# Fitting a nanobody to a helical face of the cellobiose-specific IIA component

A surface built from helices presents a binder with a mixed chemical problem. Nonpolar side chains lie beside small polar residues and charged groups, and covering the former can strip water from the latter. This was the problem posed to a nanobody (VHH) by the PTS system cellobiose-specific IIA component from the Terrabacteria group.

Target sequence: MEGLELTCFQIISNVGGARSCFIEAIQQAKAKDFEKAQKSIEEGEAFFTEGHHAHAQLIQSEANGELSNITLLLIHAEDQLMSAEAFKILANEFIDVYKQIG

Starting nanobody: QLQLQESGPGLVKPSETLSLTCTVSGGSVSDFDYLWGWIRQPPGKGLEWIGHIYFLGFTEYNPSLENRVTISVDTSKNQFSLKLSSVTAADTAVYYCARLNFREVLNGDSGSGYRGQGTLVTVSS

Backbone model:
Amino acid sequence: MEGLELTCFQIISNVGGARSCFIEAIQQAKAKDFEKAQKSIEEGEAFFTEGHHAHAQLIQSEANGELSNITLLLIHAEDQLMSAEAFKILANEFIDVYKQIG
Amino acid sequence: QLQLQESGPGLVKPSETLSLTCTVSGGSVSDFDYLWGWIRQPPGKGLEWIGHIYFLGFTEYNPSLENRVTISVDTSKNQFSLKLSSVTAADTAVYYCARLNFREVLNGDSGSGYRGQGTLVTVSS
């Protein structure tokens, strides 16, 4: 179970870092700094990819019949992954919007 | 307005346990966006990350200290705490509690978080 908890926290931390980058990209685009916004998107995508690598370990554990309990930590890892994916999509859309206005 | 306030004894004898509490106001230790950490600055030296905790109980510690450190959280009191056992004069420092975000931790920048005012702890006979 130590490995499962670590994997869940690796998901949480990486996708939380990704979401922070995506939120910052939106603010940078709001300030018309599109170069910084793009760099923040790229940083966020790198963290998001690491979160997905950790999530793949959960998928493999379930497929191997090794995932026996659903815990609050596991549910939290899944909901944070979904949240970060939404912010990835929305950050790119907001960058496009800020490029069109003004 | 977020405030972090360290409390605990300012003098600890060698070989005993240093124990500090951070009281959080204007925010919640259960905020899922943040980690809650301890950082220290020995006299004349730079900041040293001690460790941090996520409100669900997951901890990470500085490998140089991990044998002696325990960080815990009490969500009902909106507090988190540090215990550092078997102290020596080398543990004399200003101790800060801090709120950290995941980006800072992942980038190895755990010393740049929002910090309390700090409390001097002296280890002396």

All structures and binding outcomes here were computational predictions, not measurements. Numbering is sequential along each chain and follows no antibody scheme. Every substitution was made in the binder, and each variant was compared with the current lead, the best design up to that point.

## Round 1: L106R/S112A

In CDR3, L106 rested against target N14 and F47, while S112 made no lasting contact. For the L106R/S112A variant, the predicted strength of binding shrank. R106 still met F47 and hydrogen-bonded to N14, but binder R103 lost its salt bridge to target E24, and binder L56 left target L72. A second arginine may have unsettled the loop, although neither substitution was tested alone.

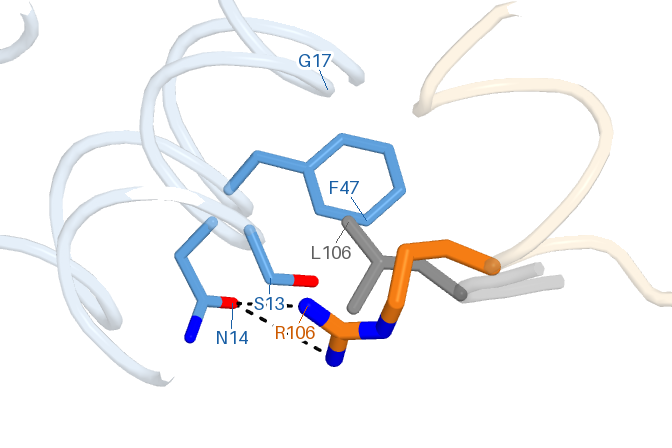
L106R beside target S13, N14, G17 and F47, with the old side chain gray, the new one orange and target residues blue. Each close-up shows one of several predicted models, with close polar atoms joined by dashes; some don't hold up in repeat predictions, and the text doesn't count them.

## Round 2: L56I

L56, in CDR2, lay against target L72, L73 and H76. Where L56I was made, the modelled affinity was preserved, and the starting design remained the lead. Isoleucine only grazed target I12, L73 and H76, which suggested that close packing at this position contributed little.

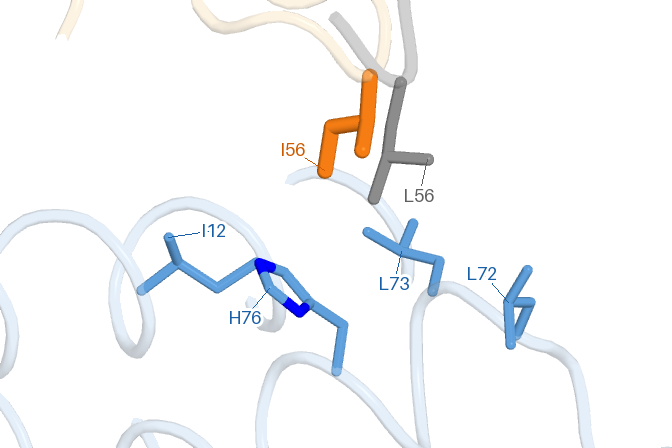
L56I near target I12, L72, L73 and H76.

## Round 3: F32S/R103K

F32, in CDR1, covered target H76 and Q80. R103, in CDR3, touched target C21 and formed salt bridges with E24 and E43. The computed interaction kept the strength of the current lead, and the pair was not adopted. Lysine reproduced both salt bridges, while serine merely brushed target R19, H76 and Q80. Charge apparently sufficed at 103, and the ring at 32 seemed dispensable.

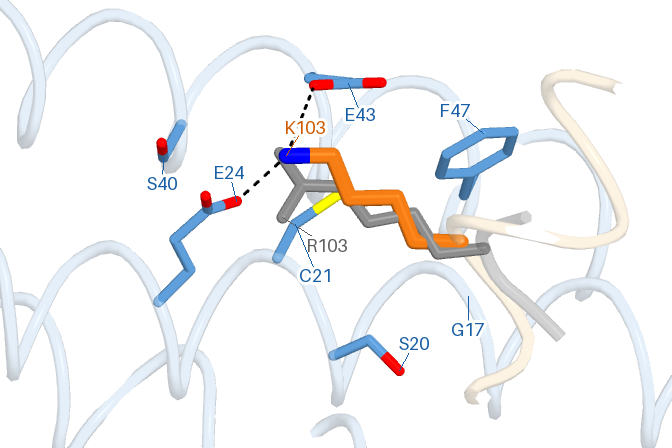
R103K among target residues including C21, E24 and E43.

## Round 4: Y54Q/F102Y

Y54, in CDR2, contacted target F9, I12 and H76 and hydrogen-bonded to the histidine. F102, in CDR3, lay across target F9, I12, S13 and G16. For this variant, the predicted strength of binding fell. No reliable bound arrangement emerged, so contacts could not assign the loss to either substitution.

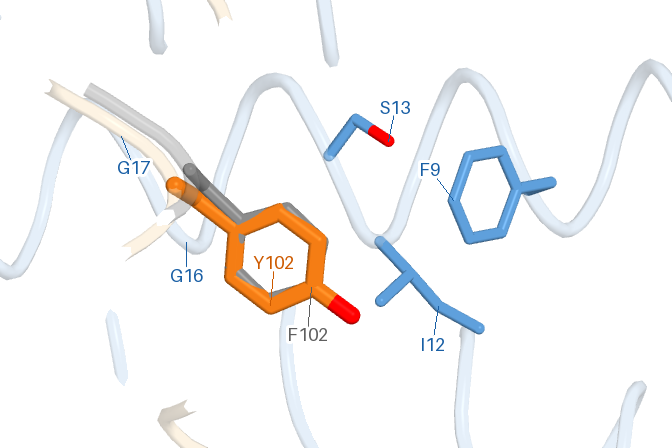
F102Y near target F9, I12, S13, G16 and G17.

## Round 5: F102Y

This substitution alone added a hydroxyl to the ring that covered target F9, I12, S13 and G16. Where it was made, the expected affinity dropped steeply. The model could not place the binder with confidence. Plausibly, the close-fitting helix surface offered the hydroxyl neither room nor a partner to replace water.

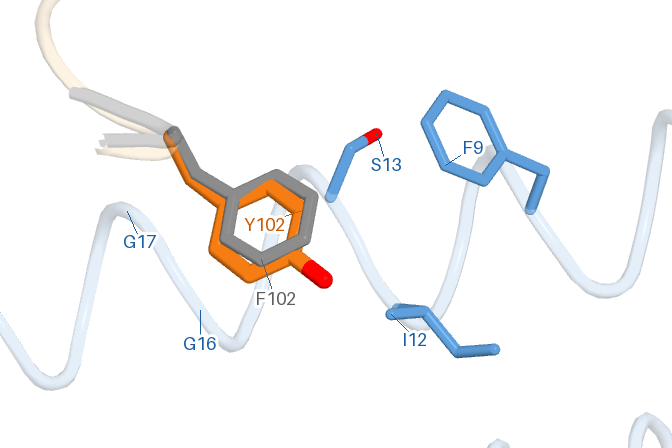
F102Y beside target F9, I12, S13, G16 and G17.

## Round 6: Y54N/F102Y

Y54 and F102 shared target F9 and I12, with Y54 also bonded to H76. The modelled interaction of the Y54N/F102Y variant lost much strength against the current lead. Its binding geometry was again uncertain. F102Y could have accounted for the loss, and no contacts explained why its pairing with Y54Q had fared less badly.

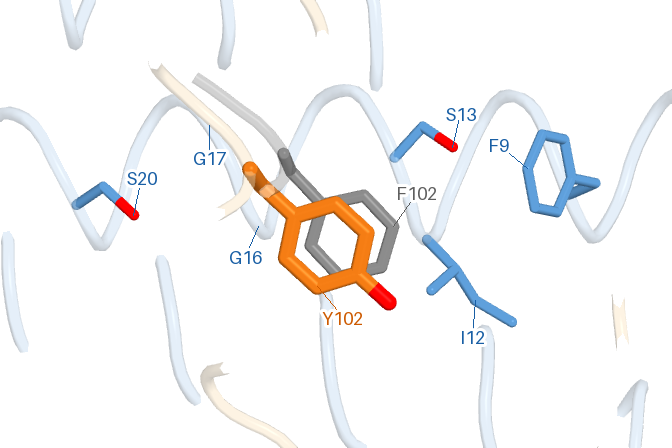
F102Y with target F9, I12, S13, G16, G17 and S20.

## Round 7: L56K/R103P

L56 adjoined target L72, L73 and H76, and R103 paired with target E24 and E43. For the L56K/R103P variant, the computed strength of binding shrank sharply, and no dependable pose was found. Proline removed a positive charge and restricted the backbone, while lysine brought a charge toward leucines. Either could have been responsible.

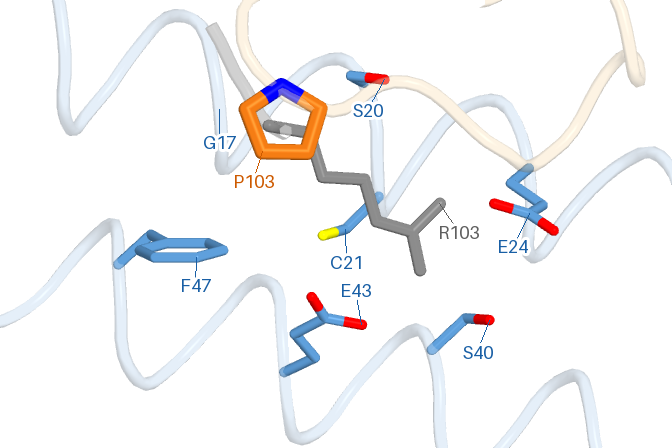
R103P, laid onto the earlier design's pose, near target C21, E24 and E43.

## Round 8: F58I/R103K

F58, in CDR2, leaned on target L6 and F9, while R103 bridged to target E24 and E43. Where both were replaced, the predicted affinity held, and the lead was unchanged. I58 reached target M1, E5, F9 and L73, and K103 retained both salt bridges. Conserving nonpolar character at one position and charge at the other was apparently enough.

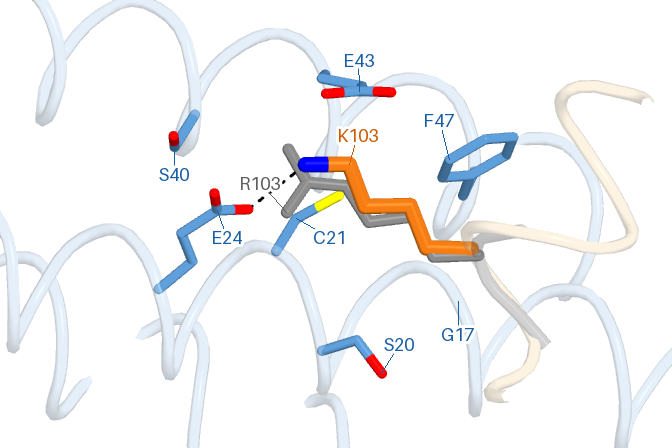
R103K beside target residues including C21, E24 and E43.

## Round 9: F32T/F58Y

F32 sat against target H76 and Q80, and F58 against target L6 and F9. The predicted interaction of the F32T/F58Y variant gained strength over the current lead, and both substitutions were carried forward. T32 kept H76, and Y58 added target E5. Binder L106 picked up target S13, while binder N107 lost its hydrogen bond to target E43. These shifts did not reveal which substitution helped.

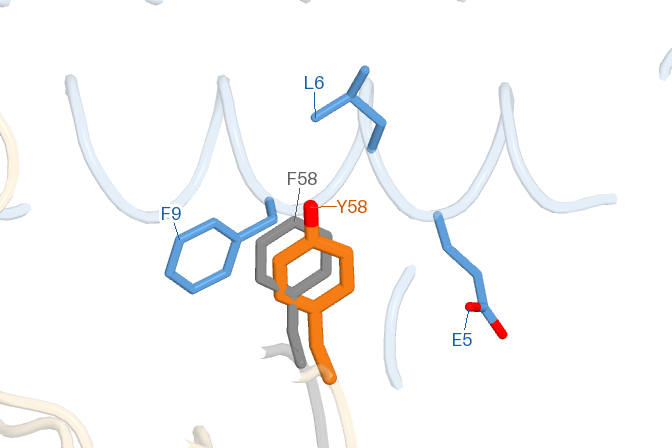
F58Y next to target E5, L6 and F9.

## Round 10: D33N/F102W

D33, in CDR1, formed a salt bridge with target R19, and F102 covered target F9, I12, S13 and G16. For the D33N/F102W variant, the modelled strength of binding grew, and it became the current lead.

N33 held R19 through a hydrogen bond. W102 lay over I12, S13 and G16 and made a backbone hydrogen bond with target S20. Binder T32 gained hydrogen bonds to target R19 and Q80, although some packing against target F9 and L72 was lost. The larger ring and the new polar network may both have contributed.

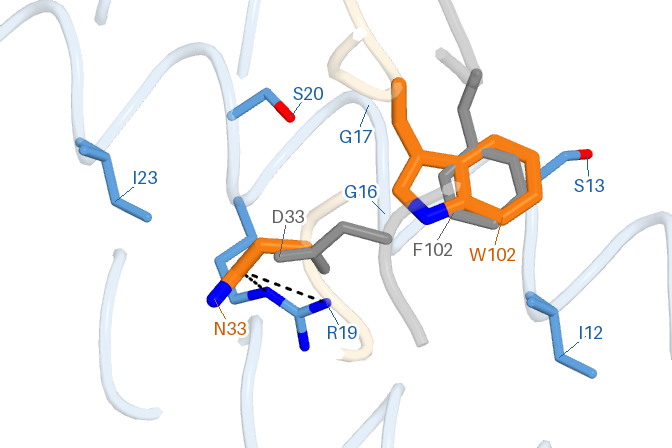
F102W and D33N near target I12, S13, G16, R19 and S20.

## Round 11: Y54F

Y54 now contacted target I12 and H76, still hydrogen-bonding to the latter. Where Y54F was made, the computed affinity fell steeply. Phenylalanine stayed against H76 but lost both the bond and the contact with I12. Since only the hydroxyl had been removed, that group probably anchored the ring.

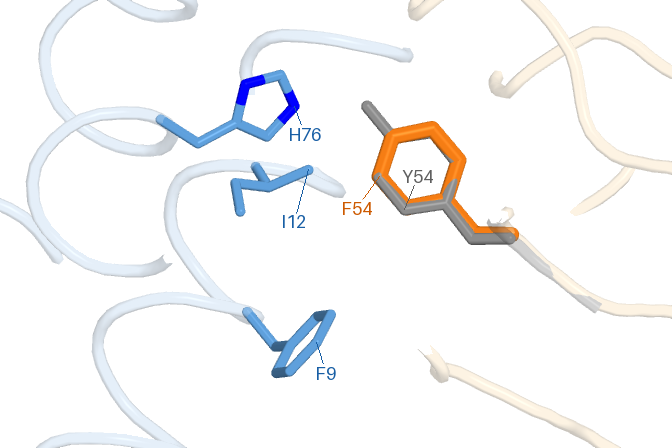
Y54F beside target F9, I12 and H76.

## Round 12: Y54F/L106T

Y54 engaged target I12 and H76, while L106 rested on target S13 and F47. The expected interaction of this variant was far weaker than that of the current lead. No trustworthy pose was obtained. The missing hydroxyl could have explained the result, leaving the effect of threonine unresolved.

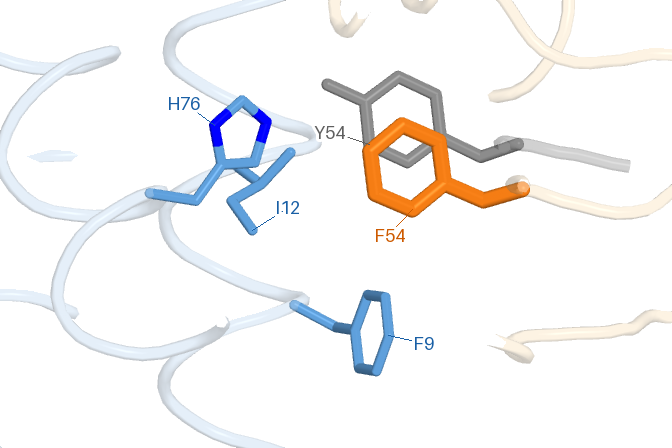
Y54F with target F9, I12 and H76.

## Round 13: Y58F

In the current lead, Y58 touched target M1 and F9. For the Y58F variant, which restored the starting residue, the predicted strength of binding grew, and it took over as lead. F58 contacted target M1, E5, F9 and L73, so the ring seemed to settle better into this largely nonpolar patch without a hydroxyl. This hinted that F32T had supplied the gain in round 9, although the background had since changed.

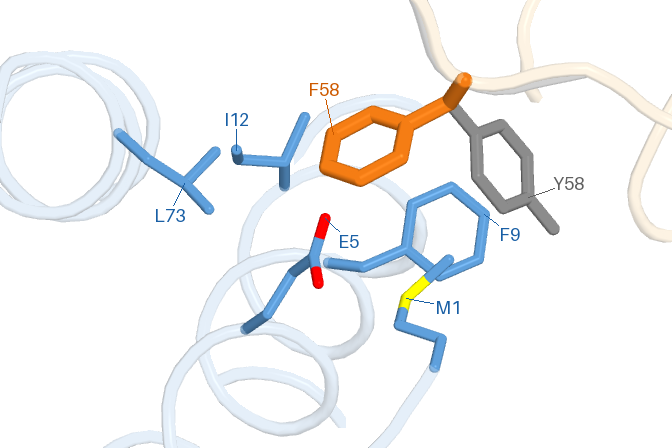
Y58F among target M1, E5, F9, I12 and L73.

## Round 14: W102Y

W102 now spanned target F9, I12, S13 and G16 and kept its backbone hydrogen bond with S20. Where W102Y was made, the modelled affinity dropped sharply. Tyrosine retained only S13 and G16, and binder T32, F58 and L106 also shed contacts. It apparently could not cover the helix as the broader indole had.

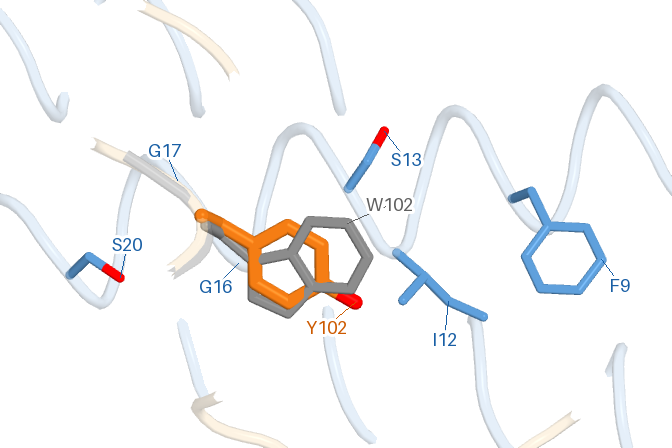
W102Y beside target F9, I12, S13, G16 and S20.

## Round 15: Y54I

Y54 lay against target I12 and H76 and was bonded to the histidine. The computed interaction of the Y54I variant lost a great deal of strength against the current lead. Isoleucine reached only target F9, and binder L56 left H76, with further rearrangement nearby. As with phenylalanine, nonpolar bulk seemed a poor replacement for a ring carrying a hydroxyl.

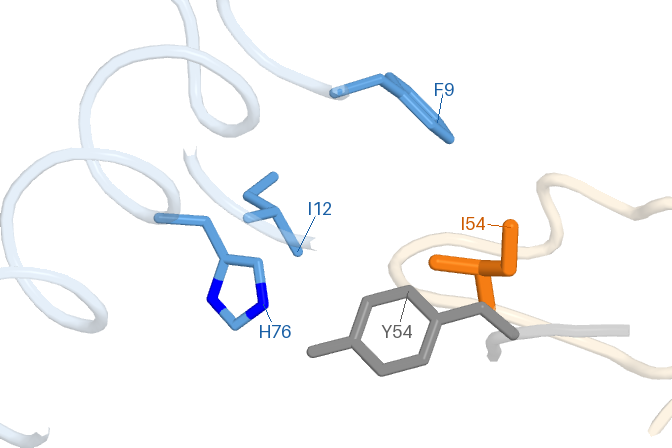
Y54I near target F9, I12 and H76.

## Round 16: T32W/N33Q

T32 hydrogen-bonded to target R19 and Q80 and touched H76, while N33 also bonded to R19. For the T32W/N33Q variant, the predicted strength of binding shrank. W32 lay against R19 and Q80 but kept only its backbone bond to R19, and Q33 skimmed R19 and target I23. Binder W102 also lost its bond with target S20. Together, the larger side chains probably disrupted a compact polar network.

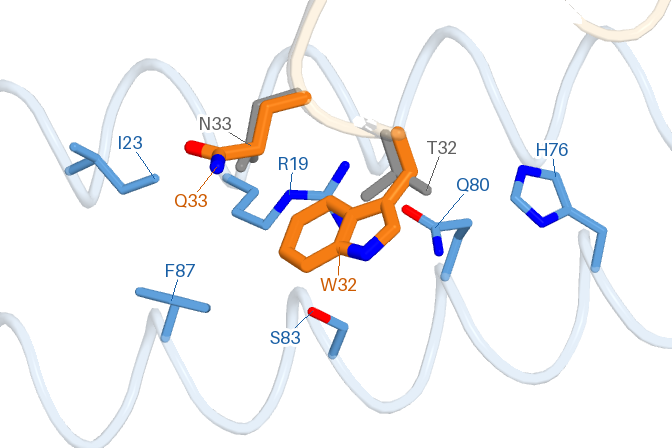
T32W and N33Q near target R19, I23, H76 and Q80.

## Round 17: F55Y/W102Y

F55, in CDR2, scarcely reached target H76, whereas W102 covered target F9, I12, S13 and G16. Where both became tyrosine, the expected affinity fell a long way. Y55 remained peripheral, and Y102 again held only S13 and G16. The resemblance to round 14 pointed to W102Y as the main cause.

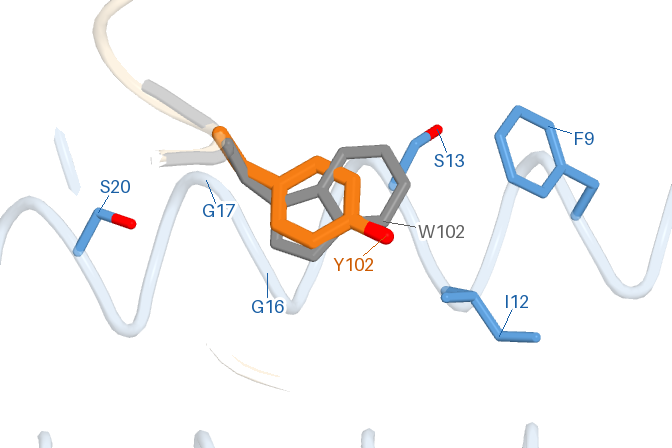
W102Y with target F9, I12, S13, G16 and S20.

## Round 18: T32Q/W102F

T32 linked target R19, H76 and Q80, and W102 lay along the target helix from F9 to S20. The modelled interaction of the T32Q/W102F variant lost much strength against the current lead. Q32 kept Q80 and the backbone bond to R19, but gave up H76 and the side-chain bond to R19. F102 touched only S13 and G16. Reduced helix coverage was a likely contributor, though the two effects were not separated.

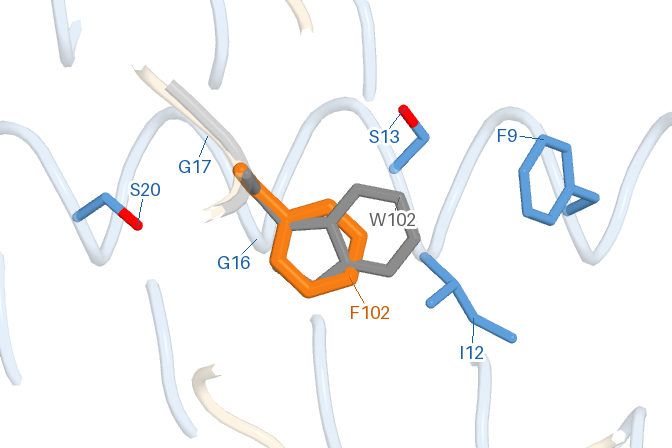
W102F beside target F9, I12, S13, G16 and S20.

## What the site asks of a binder

The best design was the lead from round 13. It differed from the start by F32T/D33N/F102W and was predicted to bind far more strongly, with a confidently modelled interface.

Final sequence: QLQLQESGPGLVKPSETLSLTCTVSGGSVSDTNYLWGWIRQPPGKGLEWIGHIYFLGFTEYNPSLENRVTISVDTSKNQFSLKLSSVTAADTAVYYCARLNWREVLNGDSGSGYRGQGTLVTVSS

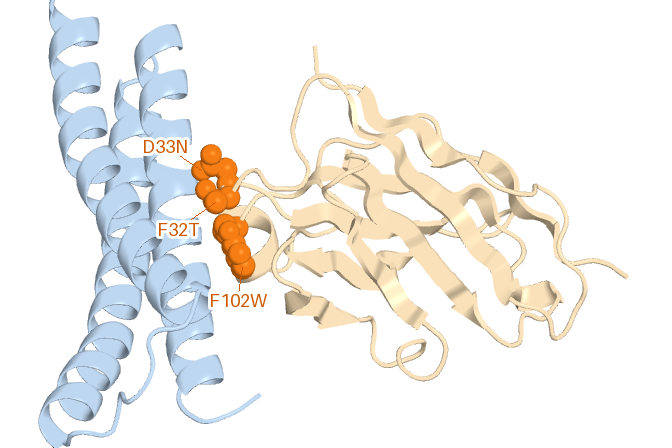
The whole final complex, with the target pale blue, the binder pale orange and the side chains that differ from the start as orange spheres.

The predictions favored two aromatic anchors on the binder: tryptophan at 102, spread over target F9, I12, S13 and G16, and tyrosine at 54, hydrogen-bonded to target H76. Around them they favored phenylalanine at 58, facing target M1, F9 and L73, and compact polar residues at 32 and 33, facing target R19 and Q80, although the evidence for those two came from paired substitutions. Position 103 accepted arginine or lysine opposite target E43, position 56 accepted leucine or isoleucine, and leucine remained at 106 against target F47.

The clearest things to avoid were tyrosine at 102 and loss of the tyrosine hydroxyl at 54. Less certainly, the predictions disfavored enlarging 32 and 33, lysine at 56, proline at 103 and arginine at 106. A ring hydroxyl was favored at 54, where it had a partner, and disfavored at 58 and 102, where none was seen.